The binder in this run is a nanobody, and the surface it covers lies near the N-terminus of a BolA family transcriptional regulator from unclassified Betaproteobacteria. The patch takes in one face of a helix, the neighboring β-strands and an adjoining loop.

Target sequence: MNKLIDEIEKKLRSNLNPTEFDIWDESDAHKGHAGATDGASHFFVRVVSSKFTNLNRVQRHKLVYGLLDGYIPKKIHALSIQAITPDESKL

Starting nanobody: QVQLQESGGGLVQAGGSLRLSCTVSGRTSDVYAMGWFRQAAGKGREFVAAMNWRNDRTYHTDSVKGRFTISKDSAKNTMYLQMNSLKPEDTAVYYCAHAGATSFGYRPDYWDNWGQGTQVTVSS

A model of the two together, with the target as the first chain:
């Protein structure tokens, strides 16, 4: 069974070939509802990739959102993105 | 196998502080993230805080933000939860948990192994 978070990770890794990647599901931490059917999802993703070289923040976000076309907004309600280059990750 | 042991729980007056510890042993190379959860009587396990063990990024649920701080001592393989300004609604059994994957989150099903828990009781 593939969780949505695993599908997102797979999609981003295969297209961005990151040197660093992690993804956090921050969905519904505020609701405290145990045992409920999981609804829409809110994610934070950190991607370190050379594919962001010479792209500004808006361009990097559009690239990442574009790779997740078909997931947003139906499956992914909110996506917070830290998209940086390998050189920037060393600062 | 990763093994986890909590300590530091107890009885404290509202407004007080406690520091919880979670010592990690066994196959510690399998640890990507560590987290704290709590379970009040009659409720499910609720996310409190987590830390990415490799890059130290931290996450806190909103109700504890500014009051609880997660940290680690890498030399001792120990995670801490510093709990300040405690409220009666913080009363629960506190569990530490480990995740071995780069994807993890607020729900307990993201986490692979759990400690046995330590009781925190906050009196009004």
């Amino acid at each position: 069974m593939n969780k949505l978070i695993d599908e997102i990770e797979k999609k981003l890794r295969s297209n961005l070939n990151p040197t660093e990647f992690d993804i956090w599901d921050e969905s519904d931490a505020h609701k405290g509802h145990a045992g409920a059917t999981d609804g829409a999802s809110h994610f934070f993703v950190r991607v370190v990739s050379s594919k962001f070289t010479n792209l500004n923040r808006v361009q990097r976000h559009k690239l990442v959102y574009g790779l997740l076309d078909g997931y947003i907004p139906k499956k992914i309600h909110a996506l917070s993105i830290q998209a940086i280059t390998p050189d920037e990750s060393k600062l | 196998q990763v093994q986890l042991q909590e300590s530091g729980g107890g009885l404290v007056q509202a407004g007080g502080s406690l520091r919880l510890s979670c010592t990690v042993s066994g196959r510690t190379s399998d640890v990507y993230a560590m987290g704290w959860f709590r379970q009040a009587a009659g409720k499910g396990r609720e996310f409190v805080a987590a830390m990415n063990w490799r890059n130290d990024r931290t996450y806190h649920t909103d109700s504890v933000k500014g009051r609880f701080t997660i940290s680690k001592d890498s030399a001792k393989n120990t995670m801490y939860l510093q709990m300040n300004s405690l409220k009666p609604e913080d009363t629960a059994v506190y569990y530490c948990a480990h995740a071995g994957a780069t994807s993890f989150g607020y729900r307990p099903d993201y986490w692979d192994n759990w400690g046995q828990g330590t009781q925190v009781t906050v009196s009004s």

Residues are numbered sequentially along each chain, not by an antibody scheme. All structures and binding effects described here are computed predictions, with no laboratory measurement behind them. The starting design cannot be placed on the target with confidence, and it serves as the first lead.

## Position 104

The first mutation, F104→A, reduces an aromatic side chain in the binder's CDR3 to a methyl group. Without a reliable pose, F104 has no assignable contacts. The variant scores about level with the start and is not kept. Its placement is just as uncertain, so we learn little about the ring.

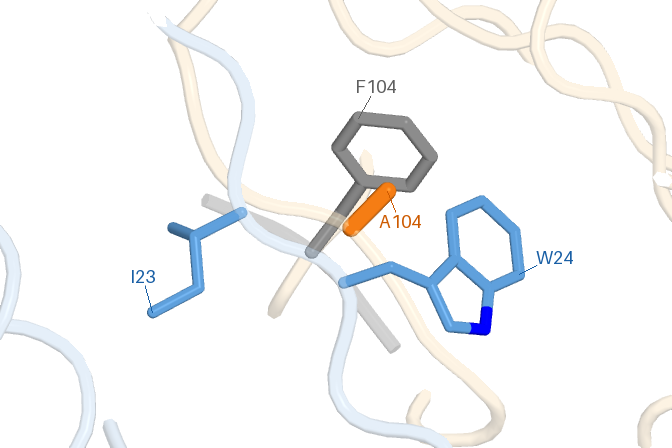
F104→A near target I23 and W24, with the old side chain gray, the new one orange and target residues blue. Throughout, dashed lines are the polar contacts of just the one model drawn; the text follows the consensus of the predictions, so the two can differ.

## Position 111

W111→F shrinks another CDR3 aromatic whose partners are unknown. This variant is predicted to bind worse and is dropped. It too lacks a dependable pose, leaving no contacts to explain the decline.

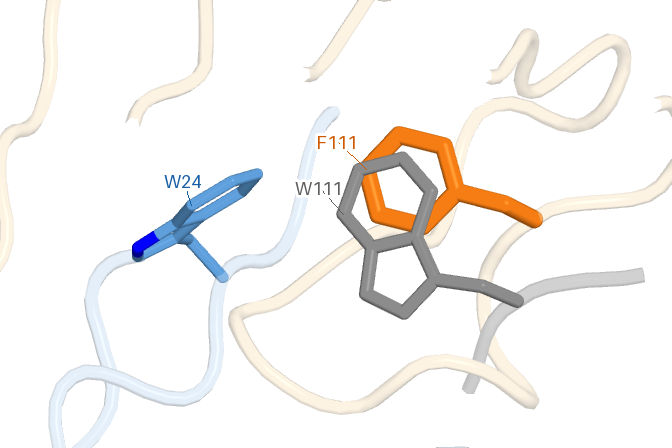
W111→F, shown with target W24.

## Position 107

R107→K keeps a positive charge in CDR3 while replacing the guanidinium with an amine. The arginine has no trustworthy contacts at this stage. Predicted binding is essentially unchanged, and the start remains the current lead. K107 finds no consistent partner on the target.

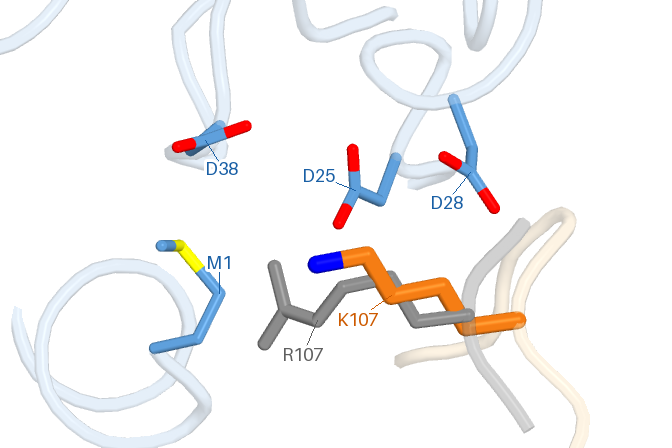
R107→K, shown with target M1, D25, D28 and D38.

## Positions 59 and 103

Y59→K/S103→A adds a charge to CDR2 and removes a hydroxyl from CDR3, at positions whose contacts are still undefined. The pair scores much like the start and is not carried forward. In the model, K59 lies against target W24 and forms a salt bridge with E26, while A103 touches I5 on the helix. These plausible contacts bring no net gain, and the effects of the two mutations cannot be separated.

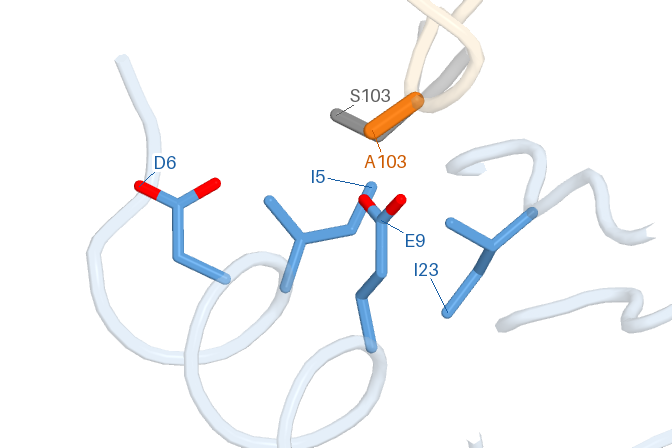
S103→A, shown with target I5, D6, E9 and I23.

## Position 106

Y106→R replaces a CDR3 tyrosine, also without an established partner, with a long cationic side chain. The variant is predicted to bind far better and becomes the current lead.

There is now a pose to interpret. R106 packs against target W24 and E26, forms a salt bridge with E26, and makes a main-chain hydrogen bond to the backbone of D25. Arginine probably suits this spot because its stem can rest on the tryptophan while its tip meets the acidic loop. That combination may fix the register of CDR3 along the target strand.

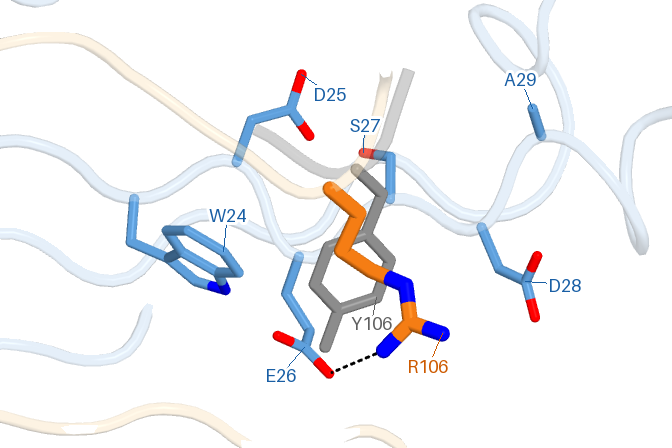
Y106→R beside the target segment from W24 to A29.

## Positions 104 and 106

F104→V/R106→M changes two residues along that strand. In the current lead, F104 packs on target W24 and hydrogen bonds backbone to backbone with I23 and D25, while R106 engages W24, D25 and E26. Predicted binding is weaker, so both original residues stay.

V104 preserves the backbone bonds and still touches W24, but M106 only grazes W24 and D25. Binder W111 comes onto W24, and T102 loses its packing on target D22. The missing E26 salt bridge is a likely cause, although the smaller side chain at 104 may contribute.

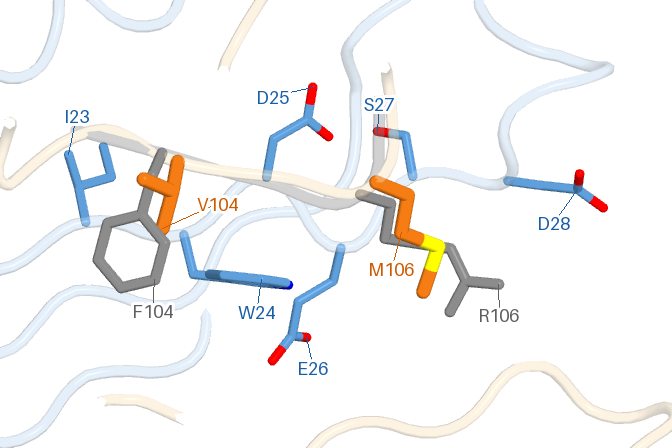
F104→V/R106→M along target I23 to D28.

## Methionine at 103

Binder S103 faces the helix, touching target I5 and hydrogen bonding to E9. S103→M puts a long, flexible, nonpolar side chain there. The variant scores below the current lead and is set aside. M103 reaches I5, E9 and I23, but the hydrogen bond disappears, as does the packing of binder T102 on D22. The added nonpolar contact apparently fails to repay those losses.

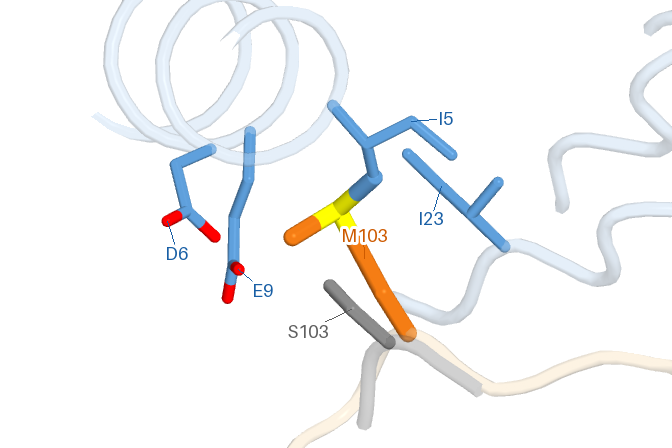
S103→M among target I5, D6, E9 and I23.

## Asparagine at 59

Y59→N substitutes a small amide for the CDR2 ring that rests on target W24. The mutation is predicted to destabilize the complex and is not adopted. N59 still touches W24, while binder T102 and R107 lose their packing on D22 and A29, respectively. A smaller side chain may support the tryptophan less well and let the binder shift.

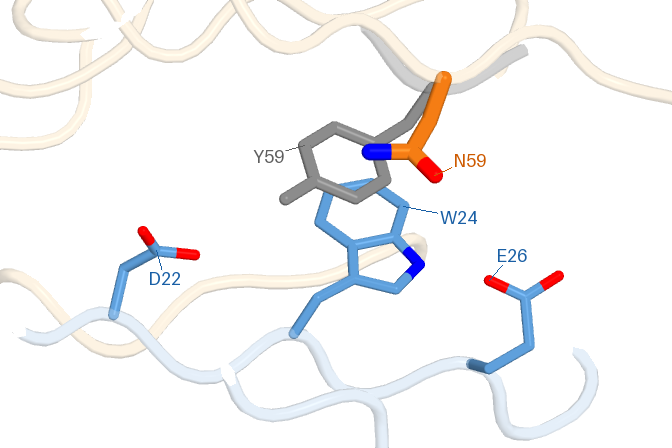
Y59→N, shown with target D22, W24 and E26.

## Positions 52 and 109

Next comes N52→R/D109→S. In CDR2, N52 hydrogen bonds to target D22, whereas D109 in CDR3 only brushes K3. The double mutant is predicted to bind worse, and the current lead stands.

R52 makes a salt bridge with D22, but binder N55 loses its hydrogen bond to that aspartate, and S109 has no persistent contact. Arginine may disturb a compact polar arrangement around D22, though the loss of D109 could also matter.

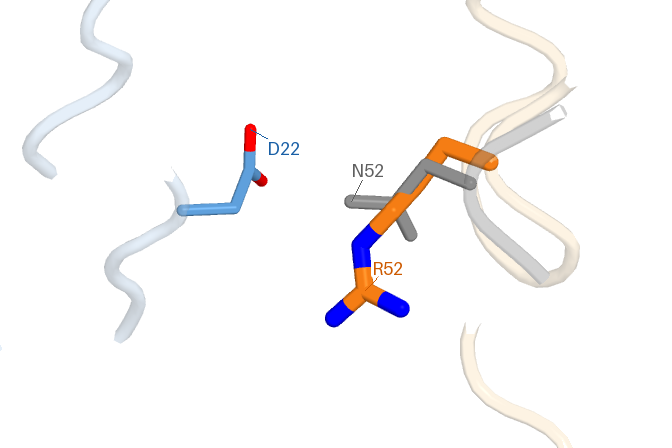
N52→R beside target D22.

## Positions 107 and 111

R107→I/W111→K removes one positive charge from CDR3 and introduces another. R107 forms a salt bridge with target D25 and packs on A29, while W111 makes only marginal contact with W24. Predicted binding is much weaker, and the variant is discarded.

The binder can no longer be placed reliably. Isoleucine cannot replace the charge pairing with D25, and W111 may help shape the loop, which would fit the earlier decline with phenylalanine. Either mutation, or both, could be responsible.

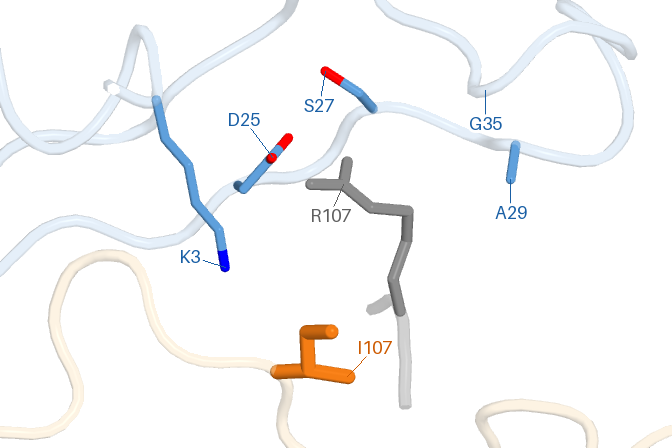
R107→I, with the variant laid onto the earlier design's pose, near target K3, D25, S27, A29 and G35.

## Leucine at 103

S103→L places a branched hydrocarbon where serine touches target I5 and hydrogen bonds to E9. It scores about even with the current lead, which is retained. L103 packs on I5 and I23, but the E9 bond is gone and binder Y110 leaves I5. The gains and losses seem to cancel.

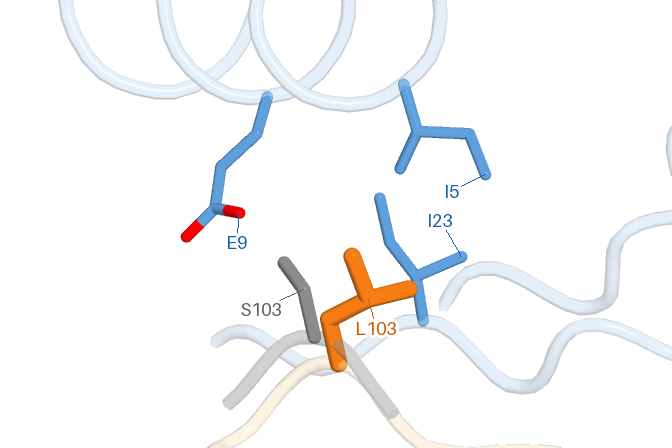
S103→L, shown with target I5, E9 and I23.

## Isoleucine at 103

S103→I tests the isomer, branched closer to the backbone, in place of the same serine and its contacts with target I5 and E9. This mutation is predicted to stabilize the complex, and the variant becomes the current lead.

I103 packs on I5, E9 and I23, while binder Y110 again comes off I5. Methionine reached the same residues and fared worse, so the list of partners does not explain the gain. The more rigid β-branched shape may fit better between helix and strand, and here T102 keeps its contact with D22.

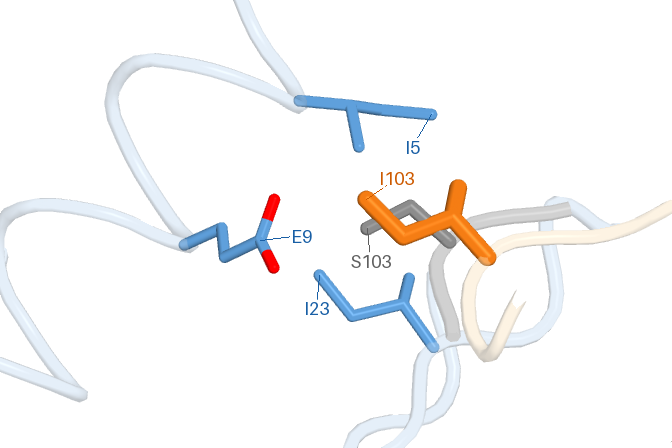
S103→I, shown with target I5, E9 and I23.

## Serine at 59

Y59→S exchanges the ring lying on target W24 for a short hydroxyl side chain. The variant scores below the current lead, so tyrosine stays.

S59 touches W24 and hydrogen bonds to E26, and the surrounding contacts rearrange. Binder N55, R57 and T102 pick up target Q82, W24 and F21, respectively, but Y32 lets go of D22 and I103 of I23. As with asparagine, a short side chain seems a poor substitute for the ring in this pose.

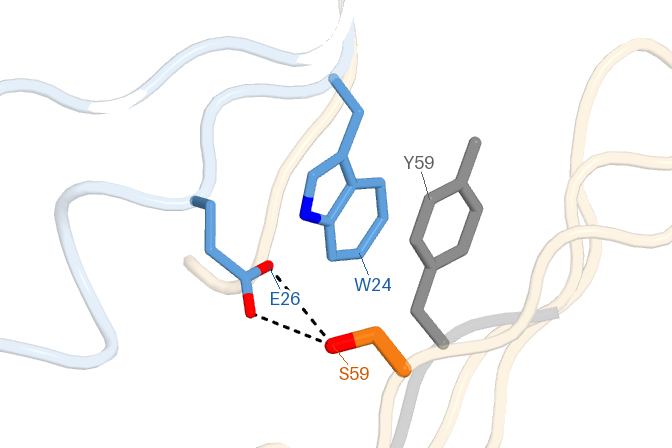
Y59→S beside target W24 and E26.

## Positions 99 and 103

A99→V/I103→K enlarges a CDR3 residue with no stable target contact and puts a charge where isoleucine packs on target I5, E9 and I23. Predicted binding is stronger, and both mutations pass into the current lead.

K103 gives up I23 but still packs on I5 and E9, adding salt bridges to D6 and E9. Binder Y110 returns to I5. Lysine plausibly matches this helix face by offering a nonpolar stem to the isoleucine and an amine to the acids. V99 stays off the target, but it could influence the loop's shape, so the gain belongs to the pair.

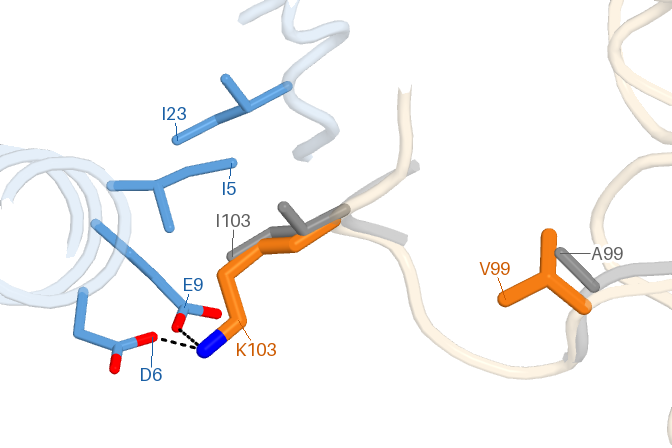
A99→V/I103→K, shown with target I5, D6, E9 and I23.

## Tyrosine at 103

K103→Y puts an aromatic ring in place of the lysine that touches target I5 and pairs with D6 and E9. The variant is predicted to bind far worse and is not kept. Y103 hydrogen bonds to N2 and packs on N2, I5 and I23, while the salt bridges vanish and binder Y110 loses I5. Lost charge pairing probably matters, and since uncharged isoleucine did well here, the ring's bulk may add to the cost.

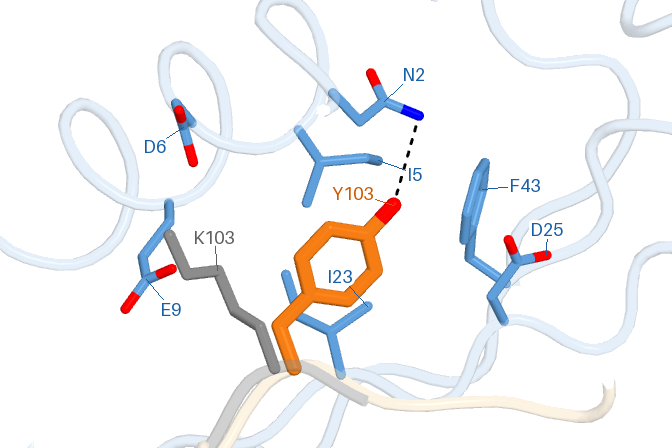
K103→Y amid target N2, I5, D6, E9, I23, D25 and F43.

## Position 105

G105→A adds a methyl group to the CDR3 glycine between F104 and R106, which only skims target W24 and D25. It scores far below the current lead, and glycine is retained.

A105 packs on D25, but that aspartate loses its salt bridge with binder R107 and its hydrogen bond with Y110. Binder N55 also comes away from target R46. The methyl likely crowds D25, or disfavors a backbone conformation that glycine permits.

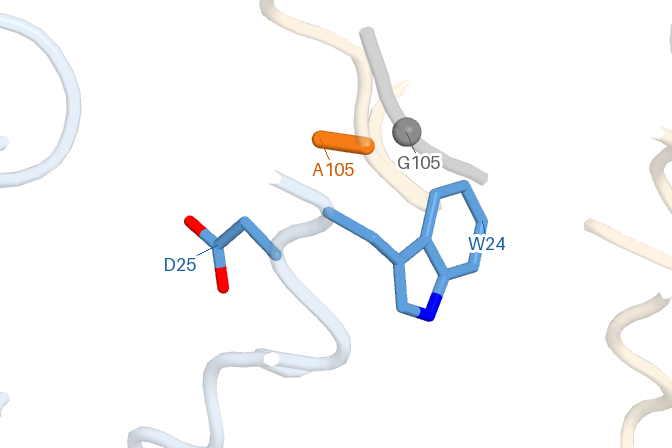
G105→A beside target W24 and D25.

## The resulting design

The best design overall carries A99→V/S103→K/Y106→R. It is predicted to bind far better than the start, with a confidently modelled interface.

Final nanobody: QVQLQESGGGLVQAGGSLRLSCTVSGRTSDVYAMGWFRQAAGKGREFVAAMNWRNDRTYHTDSVKGRFTISKDSAKNTMYLQMNSLKPEDTAVYYCAHVGATKFGRRPDYWDNWGQGTQVTVSS

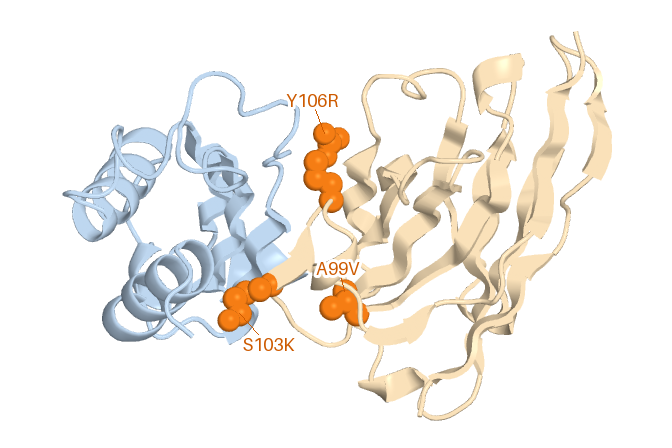
The whole final complex, with the target pale blue, the binder pale orange and the side chains that differ from the start as orange spheres.

## What the predictions favor

The predictions favor a CDR3 that runs along the target strand, with the backbones of binder T102, F104 and R106 bonding to target I23 and D25. Target W24 is surrounded by binder F47, A50, Y59, F104 and R106, and an aromatic ring at 59 is preferred to short polar residues.

Long cationic side chains suit the acidic patches on either side. In the final model, binder R106 pairs with target E26 and D28, R107 with D25, and K103 with D6 and E9 while also covering I5. Isoleucine is a workable nonpolar choice at 103. Neutral polar groups complete the interface, with binder Y32 and N52 bonding to target D22, T102 to R13, and Y110 to D25.

The models argue against methionine or tyrosine at 103 and against even a methyl at 105. Removing the charge at 106 or 107, or placing arginine at 52, also looks unfavorable, though each was tried only alongside another mutation. W111 is best left alone despite its scant contact with the target.